Q: One phenylalanine stands out on this target, an aromatic ring on a helix with charged and polar neighbours. The target is an SMI1/KNR4 family protein from Gammaproteobacteria, and the binder is a helical miniprotein of 63 residues. What does the site look like?
Target sequence: MPILYGAGLSDIEIASLEDYFDIKLPVDYKKFLSDYNGFLIKYPDYCNIEYHGVDDDSVAFNALFGYMIENKIFDLKGQNDNFLDEIFFIKNSIIIGVDPGDNFYVLVVCGEFSGVYYWDRTHLHSDDSKQNYFFEEVSECGNLYRVADSFDSFFKIIYGYAKAHNMSFDKGL
Starting binder: NKILMQYFLRIEAHPDALEEFKEYVKENKIDLEEIKEYAEEAGVSEEVKEKVEDLIKEVKAEQ

The predicted pose of the binder on its target:
């Protein structure tokens, strides 16, 4: 019962998403959208992602957004429409998920800096002794930390955590 | 409303965020009807919708 996922997208729906954001999504993220289209760990379960770039040696994970999700809180379009312009200086980016706070996960879809980034919007780590962020904030938007080289490597950590903790998977996001 | 979206996201993740949201609503005198309308428009889960309704009643009772 701890995992809720959405209705997997068709190729046409994925193309519509790419057109809306004027980007080409990497194959591994498209596979996620096709298979799950959203991935929520329901309270009281949680996931910590091992990451040594912050003092706690982990960052928290709550959800990956989906496209055309009825609950707008977990909808890709809605969240990006509201927040993506705060990181305008990072090209080819899309907000793909969230931690339990107001912090996001961002996918850079192509180029030298492609990968998954933790966007510390709440400055949770501003007082850390480690300051290993990859993108420095602009206008106090929050620093961004590179947590994975690809969407697939990122999702494998989360999926592996869910399986190791015997979380059930239910369509219903 | 970005602020309401962020609070509802936190409440969906951790219901403990309800107390922080209640304090925000009281301190900033947020329009209670706006909260109700936004929850409906956003399509939040039934669990969160119920908790938000209870929060609204609590705030009204304290006014």
């Amino acid at each position: 019962m701890p995992i809720l996922y959405g209705a997997g997208l068709s190729d046409i729906e994925i193309a519509s998403l790419e057109d809306y954001f004027d980007i080409k999504l990497p194959v591994d993220y498209k596979k996620f959208l096709s298979d799950y289209n959203g991935f929520l760990i329901k309270y009281p379960d949680y996931c910590n992602i091992e990451y040594h770039g912050v003092d706690d040696d982990s960052v928290a994970f709550n959800a990956l957004f989906g496209y055309m999700i009825e609950n707008k809180i977990f909808d890709l379009k809605g969240q990006n429409d509201n927040f993506l312009d705060e990181i305008f200086f990072i090209k080819n980016s899309i907000i793909i998920g969230v931690d339990p706070g107001d912090n996001f996960y961002v996918l850079v879809v192509c180029g030298e800096f492609s990968g998954v980034y933790y966007w510390d919007r709440t400055h949770l780590h501003s007082d850390d002794s480690k300051q290993n962020y990859f993108f420095e904030e602009v206008s106090e938007c929050g620093n961004l930390y590179r947590v994975a080289d690809s969407f697939d490597s990122f999702f494998k950590i989360i999926y592996g955590y869910a399986k190791a903790h015997n979380m059930s998977f239910d369509k219903g996001l | 409303n970005k602020i309401l979206m962020q609070y509802f996201l936190r409440i969906e993740a951790h219901p403990d965020a309800l107390e922080e949201f209640k304090e925000y609503v009281k301190e900033n005198k947020i329009d209670l009807e706006e909260i109700k309308e936004y929850a409906e428009e956003a399509g939040v889960s039934e669990e969160v919708k119920e908790k938000v309704e209870d929060l609204i009643k609590e705030v009204k009772a304290e006014q």

A: The ring is Phe83. On its helix it has Gln79, Asn82 and Glu86 for company. Strand residues Asp102 and Phe104 belong to the same site, as do Arg121 and a loop running from Glu70 through Lys72 and Ile73 to Phe74. So the site mixes greasy surface with charges of both signs. The structures and the outcomes below are all computed, not measured: each verdict sums up how a structure prediction model sees the interface, and none is a lab result. For the starting binder, the model settles on no reliable placement.

Q: The first step pairs K2R, early in the binder's helix 1, with E47R in helix 4. How does it fare?

A: It ranks lower than the start, which stays the incumbent. K2R keeps a positive charge, while E47R turns a negative one positive. With no dependable pose before or after, contacts can't explain the drop, and the pair can't be separated.

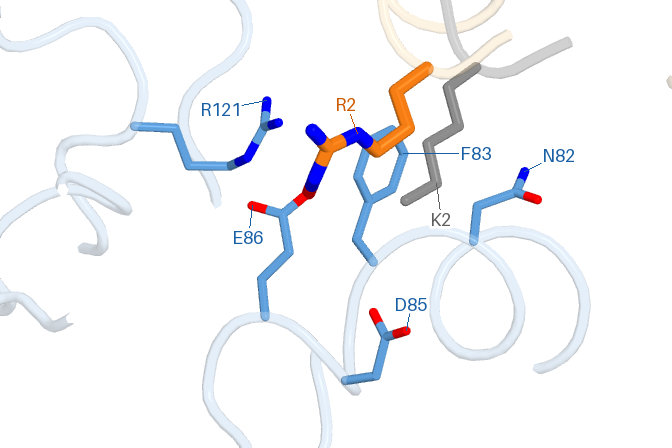
K2R, with the old side chain in gray, the new one in orange, and the target's Asn82, Phe83, Asp85, Glu86 and Arg121 in blue. Here and below, any dashes link polar atoms that lie close in one sampled model; only those that persist from model to model count as bonds in the text.

Q: Next is P15M alone, at the start of the binder's helix 2. What does it do?

A: Predicted binding is reduced, so Pro15 stays. The mutation replaces a compact, rigid residue with a longer, flexible one. Neither version is placed reliably, so the cause remains open.

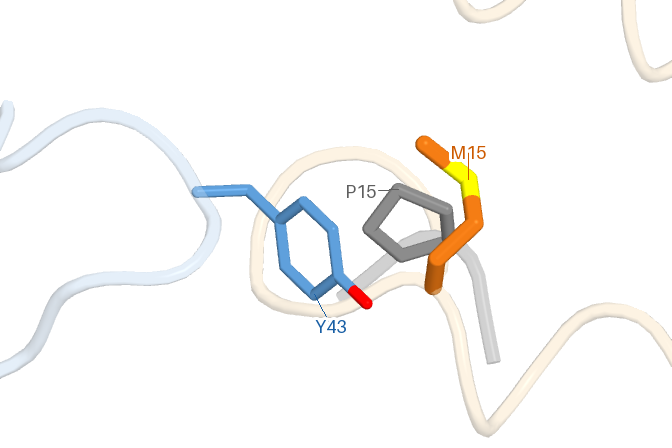
P15M, drawn with the target's Tyr43.

Q: And A42R, near the end of helix 3?

A: This one also ranks below the incumbent, and Ala42 is kept. A small neutral side chain becomes a long, positively charged one. Extra bulk or charge may be unwelcome here, but the model offers no firm contacts to test that.

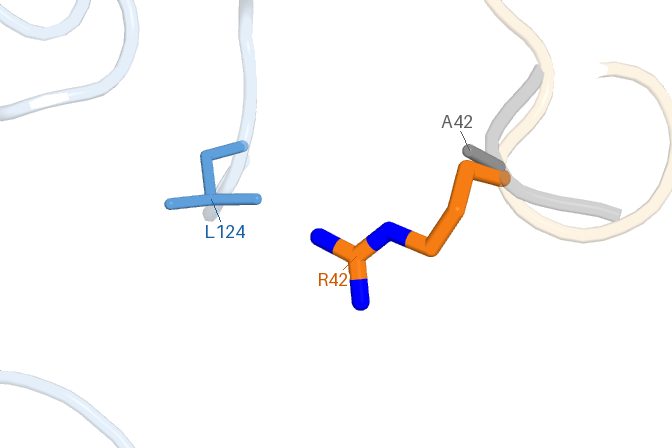
A42R, with the old binder laid onto the new pose and the target's Leu124 shown.

Q: H14M changes the loop between helices 1 and 2. Does the model favor it?

A: No, it is predicted to weaken binding, and His14 remains. The mutation trades an aromatic ring that can hydrogen-bond for a flexible, greasy chain. Without a trustworthy pose, what the histidine was doing can't be read off.

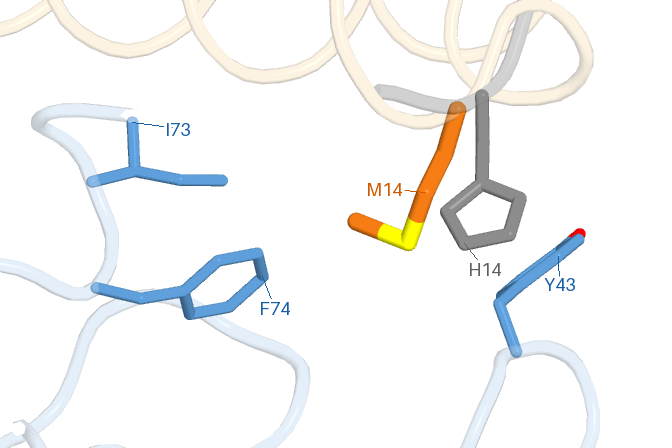
H14M, with the old binder laid onto the new pose and the target's Tyr43, Ile73 and Phe74 shown.

Q: The following step combines E12R in helix 1 with E41Q in helix 3. What happens when both glutamates go?

A: The double mutant ranks lower, and both glutamates stay. E12R reverses a charge and E41Q removes one, so the binder becomes more positive overall. Which change matters is unknown, and no settled interface exists to suggest an answer.

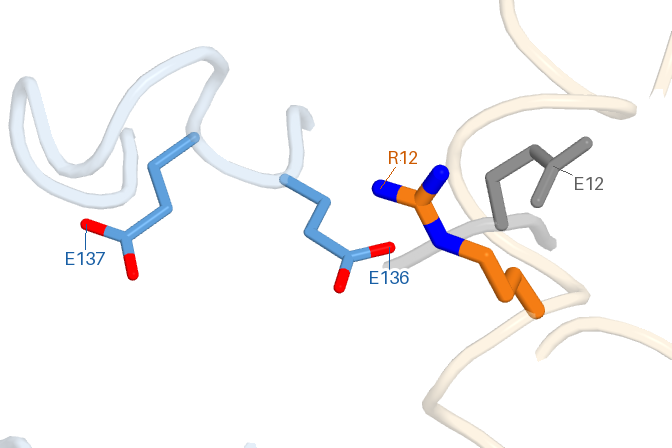
E12R, with the old binder laid onto the new pose and the target's Glu136 and Glu137 shown.

Q: P15Y now comes together with A42P. How do they do?

A: Predicted binding is reduced again, and the incumbent is unchanged. One mutation removes a proline and the other inserts one into helix 3. Proline often disturbs helices, which may contribute, though the pair hides each share and the pose is still uncertain.

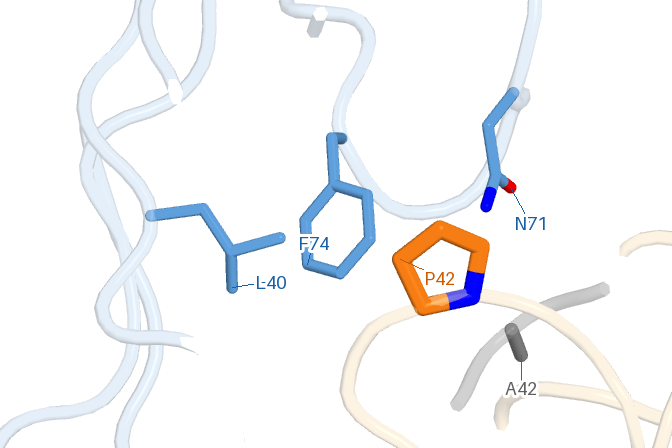
A42P, with the old binder laid onto the new pose and the target's Leu40, Asn71 and Phe74 shown.

Q: What about F8Q in helix 1 with Y38M in helix 3?

A: The pair ranks below the incumbent and is dropped. Both mutations remove an aromatic ring, and F8Q also puts a polar group in place of a greasy one. Either could hurt, but there are no reliable contacts to decide between them.

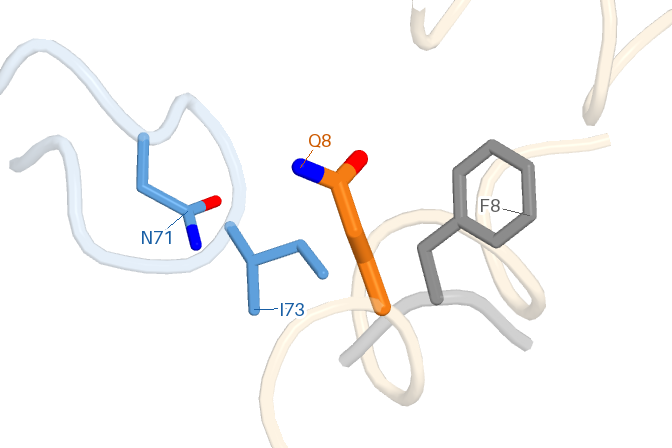
F8Q, drawn with the target's Asn71 and Ile73.

Q: L9M, in the middle of helix 1, swaps one greasy residue for another. How does it rank?

A: It ranks far higher and becomes the new incumbent. Leu9 had no dependable placement. Met9 is modelled against the target's Ile73, Phe83, Asp102 and Phe104. Methionine's longer, unbranched chain may suit this mostly greasy patch better, and here a single mutation carries the whole gain.

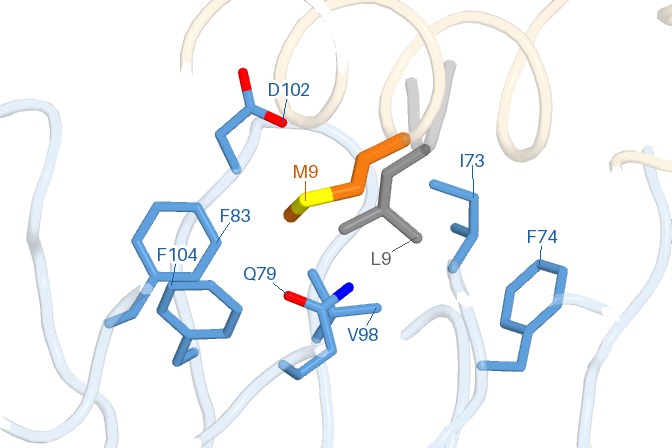
L9M, drawn with the target's Ile73, Phe74, Gln79, Phe83, Val98, Asp102 and Phe104.

Q: With Met9 in place, P15W puts a large aromatic at the start of helix 2. What is the result?

A: It ranks far lower, so Pro15 stays. In the incumbent, Pro15 rests against the target's Tyr43; Trp15 keeps no steady contact there. Elsewhere, Met5 loses Gln79 and Asn82, and Met9 loses Asp102. Tryptophan is probably too bulky for this spot, a reading that also fits the lower rankings of the other larger residues tried here.

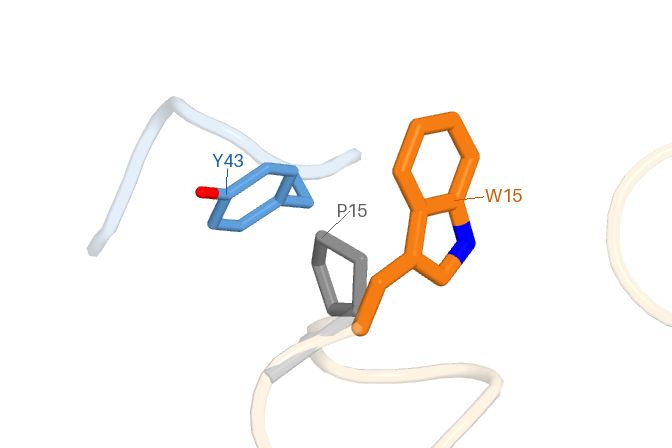
P15W, drawn with the target's Tyr43.

Q: K2M in helix 1 is now paired with G43A in the loop after helix 3. How does that turn out?

A: Predicted binding is much reduced, and the confident pose disappears. In the incumbent, Lys2 forms a salt bridge with the target's Glu86, hydrogen-bonds to the backbone of Asn82 and lies against Phe83, despite sitting near the like-charged Arg121. Gly43 only grazes Glu70 and Asn71. Methionine can't replace the salt bridge, a likely part of the loss, but the pair leaves the split unproven.

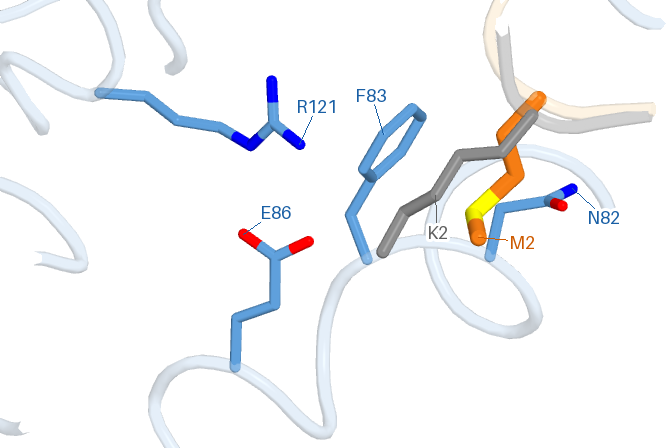
K2M, with the variant laid onto the earlier design's pose and the target's Asn82, Phe83, Glu86 and Arg121 shown.

Q: D16E lengthens an acidic side chain in helix 2. Does the extra reach count?

A: Predicted binding is essentially unchanged, and Asp16 is retained. Asp16 has no steady target contact, and Glu16 makes only a marginal one with Tyr43. The charge is the same, so a small effect is unsurprising.

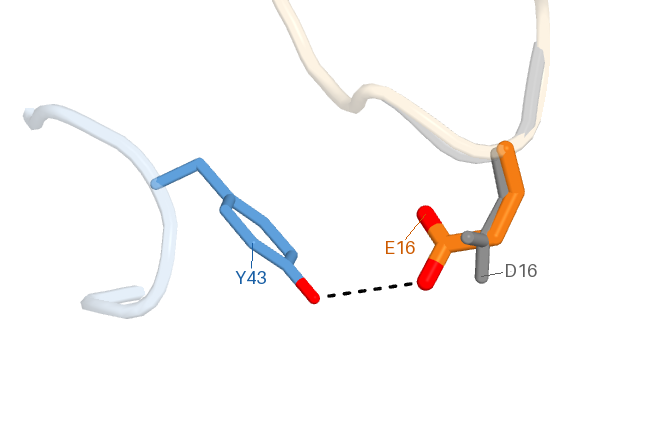
D16E, drawn with the target's Tyr43.

Q: The same D16E returns with Q6M in helix 1. Does the combination differ?

A: It ranks about level with the incumbent, which is kept. Gln6 lies on the target's Phe83 and hydrogen-bonds to Arg121. Met6 gives up that hydrogen bond, keeps Phe83 and adds Asp102, while Met5 loses Gln79 and Arg10 loses Gly101. The gains and losses may roughly cancel.

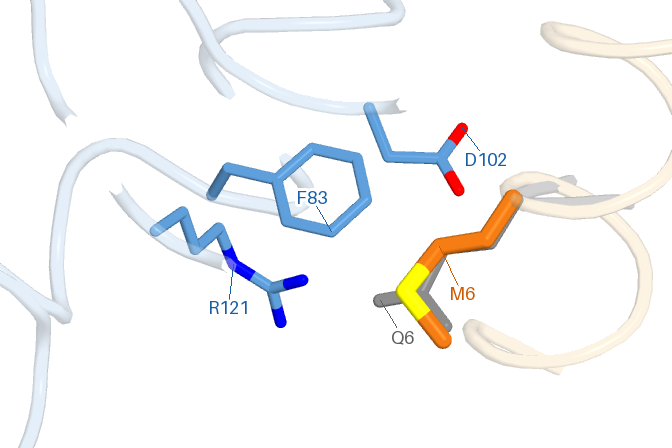
Q6M, drawn with the target's Phe83, Asp102 and Arg121.

Q: E12D and A13E are neighbours at the end of helix 1. What do they do together?

A: They are predicted to weaken binding greatly, and the confident pose is lost. Glu12 had hydrogen-bonded to the target's Asn71 and lain against Ile73 and Phe74, while Ala13 sat on Pro100. Aspartate is shorter and may not reach as well, but A13E could equally be to blame.

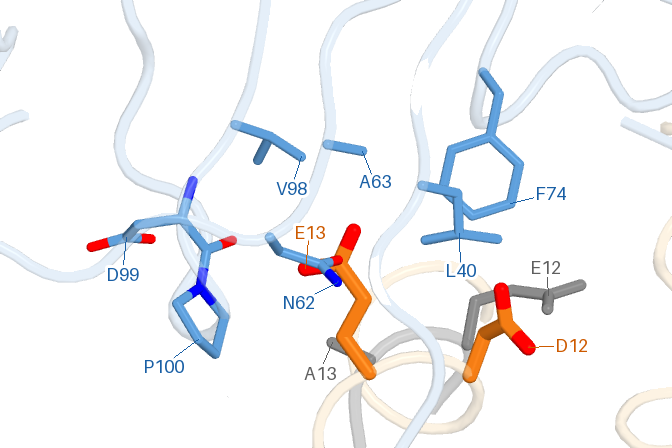
E12D and A13E, with the variant laid onto the earlier design's pose and the target's Leu40, Asn62, Ala63, Phe74, Val98, Asp99 and Pro100 shown.

Q: K29G, in the loop before helix 3, now joins A42L. Where does that land?

A: It ranks higher, and both mutations enter the incumbent. The listed contacts don't explain why: residue 29 touches nothing steadily in either version, residue 42 keeps its backbone-to-backbone hydrogen bond with the target's Lys72, and Met5 even loses Gln79. Credit can't be divided between the two.

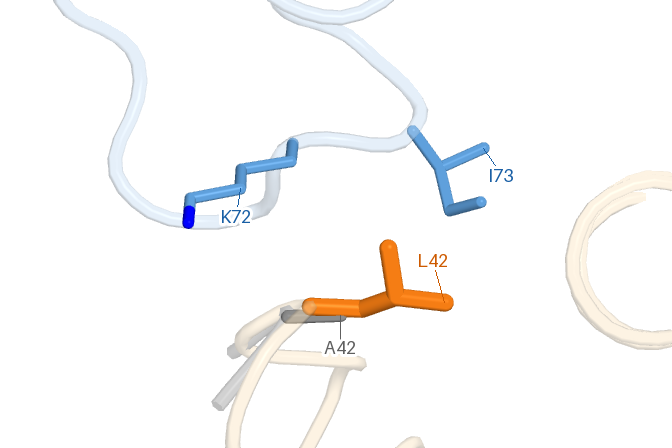
A42L, drawn with the target's Lys72 and Ile73.

Q: M5F in helix 1 is combined with G43K in the loop. How does the pair compare?

A: Predicted binding is improved, and both are carried forward. Met5 lay on the target's Ile73, Asn82 and Phe83; Phe5 keeps these and adds Gln79. Gly43 barely met Glu70, whereas Lys43 lies against it, a sensible match of opposite charges. Phe8 also gains Ile73 and Leu42 gains Lys72, though Glu41's backbone loses its hydrogen bond to Lys72. The pair shares the credit.

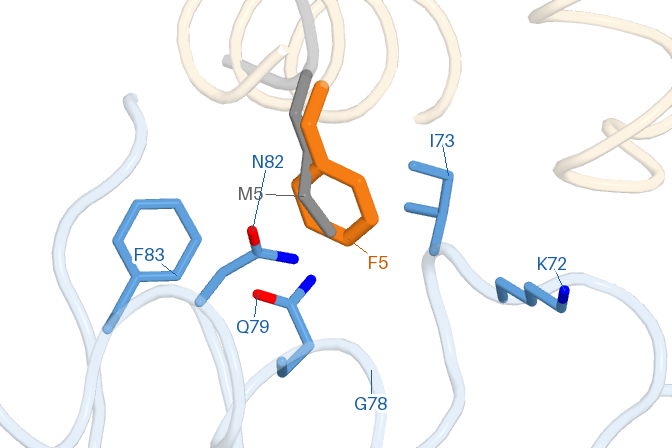
M5F, drawn with the target's Lys72, Ile73, Gly78, Gln79, Asn82 and Phe83.

Q: R10M in helix 1 comes with E41D in helix 3. How does the model judge them?

A: The pair ranks far lower and is rejected. Met10 still lies on the target's Asp102, as Arg10 did, but without a positive charge to suit that acid, which may matter. Asp41 gains a backbone hydrogen bond to Lys72, and Gln6 gains Asp102. Against that, Gln6 loses its hydrogen bond to Arg121 and Lys2 loses Phe83, while moving clear of Arg121. Neither mutation can be blamed alone.

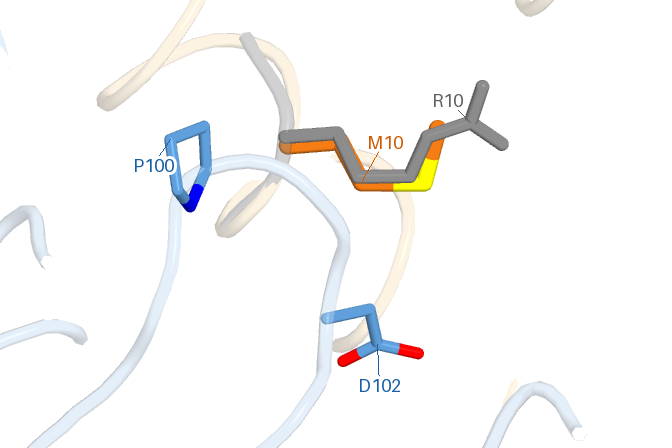
R10M, drawn with the target's Pro100 and Asp102.

Q: I35V trims helix 3 while K43N changes the loop. What is the verdict?

A: There is no real change in predicted binding, so Ile35 and Lys43 stay. Residue 35 makes no steady target contact either way. Asn43 still lies on the target's Glu70 and adds a hydrogen bond to its backbone, which may offset the lost positive charge.

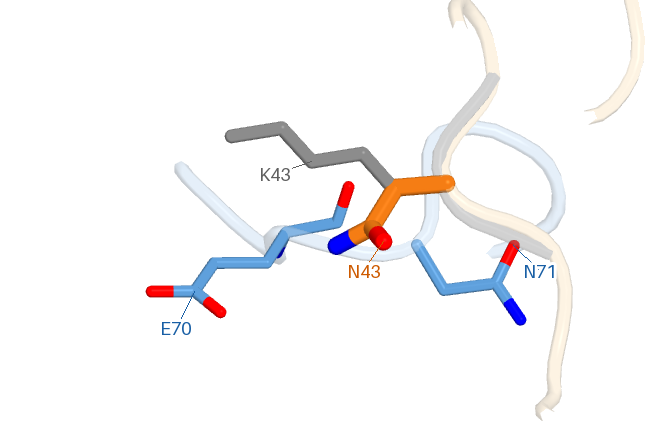
K43N, drawn with the target's Glu70 and Asn71.

Q: Which design is best overall?

A: It is the incumbent left after that step: the starting binder plus M5F, L9M, K29G, A42L and G43K. It ranks far above the start, with a confidently predicted interface.
Final binder: NKILFQYFMRIEAHPDALEEFKEYVKENGIDLEEIKEYAEELKVSEEVKEKVEDLIKEVKAEQ

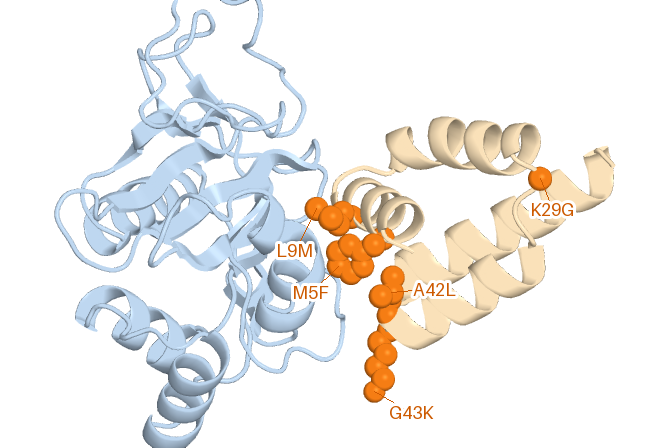
The whole final complex, with the target in pale blue, the binder in pale orange, and the side chains that differ from the start as orange spheres.

Q: What, then, does this target want from a binder?

A: The predictions favor a helix 1 that carries most of the interface. Its greasy side chains should cover Ile73 and Phe83: Met9 has the clearest support, since it was tested alone, while Phe5 arrived with G43K. Phe8 also meets Ile73, and replacing it with glutamine ranked lower, though alongside Y38M.

Around that core, charge and reach seem to matter. Lysine at position 2 suits Glu86, arginine at 10 suits Asp102, and glutamate at 12 meets Asn71; every replacement tried at these positions ranked lower, but always in a pair. Position 6 looks more forgiving, with glutamine and methionine nearly level.

At the edges, small Ala13 fits against Pro100, while His14 and Pro15 meet Tyr43. Larger replacements for Pro15 are best avoided. Leucine at 42 is favored as part of a pair, whereas arginine and proline there ranked lower. Position 43 can use lysine or asparagine against Glu70. The general advice is to keep greasy contacts on Ile73 and Phe83, match the surrounding charges, and avoid bulk beside Tyr43.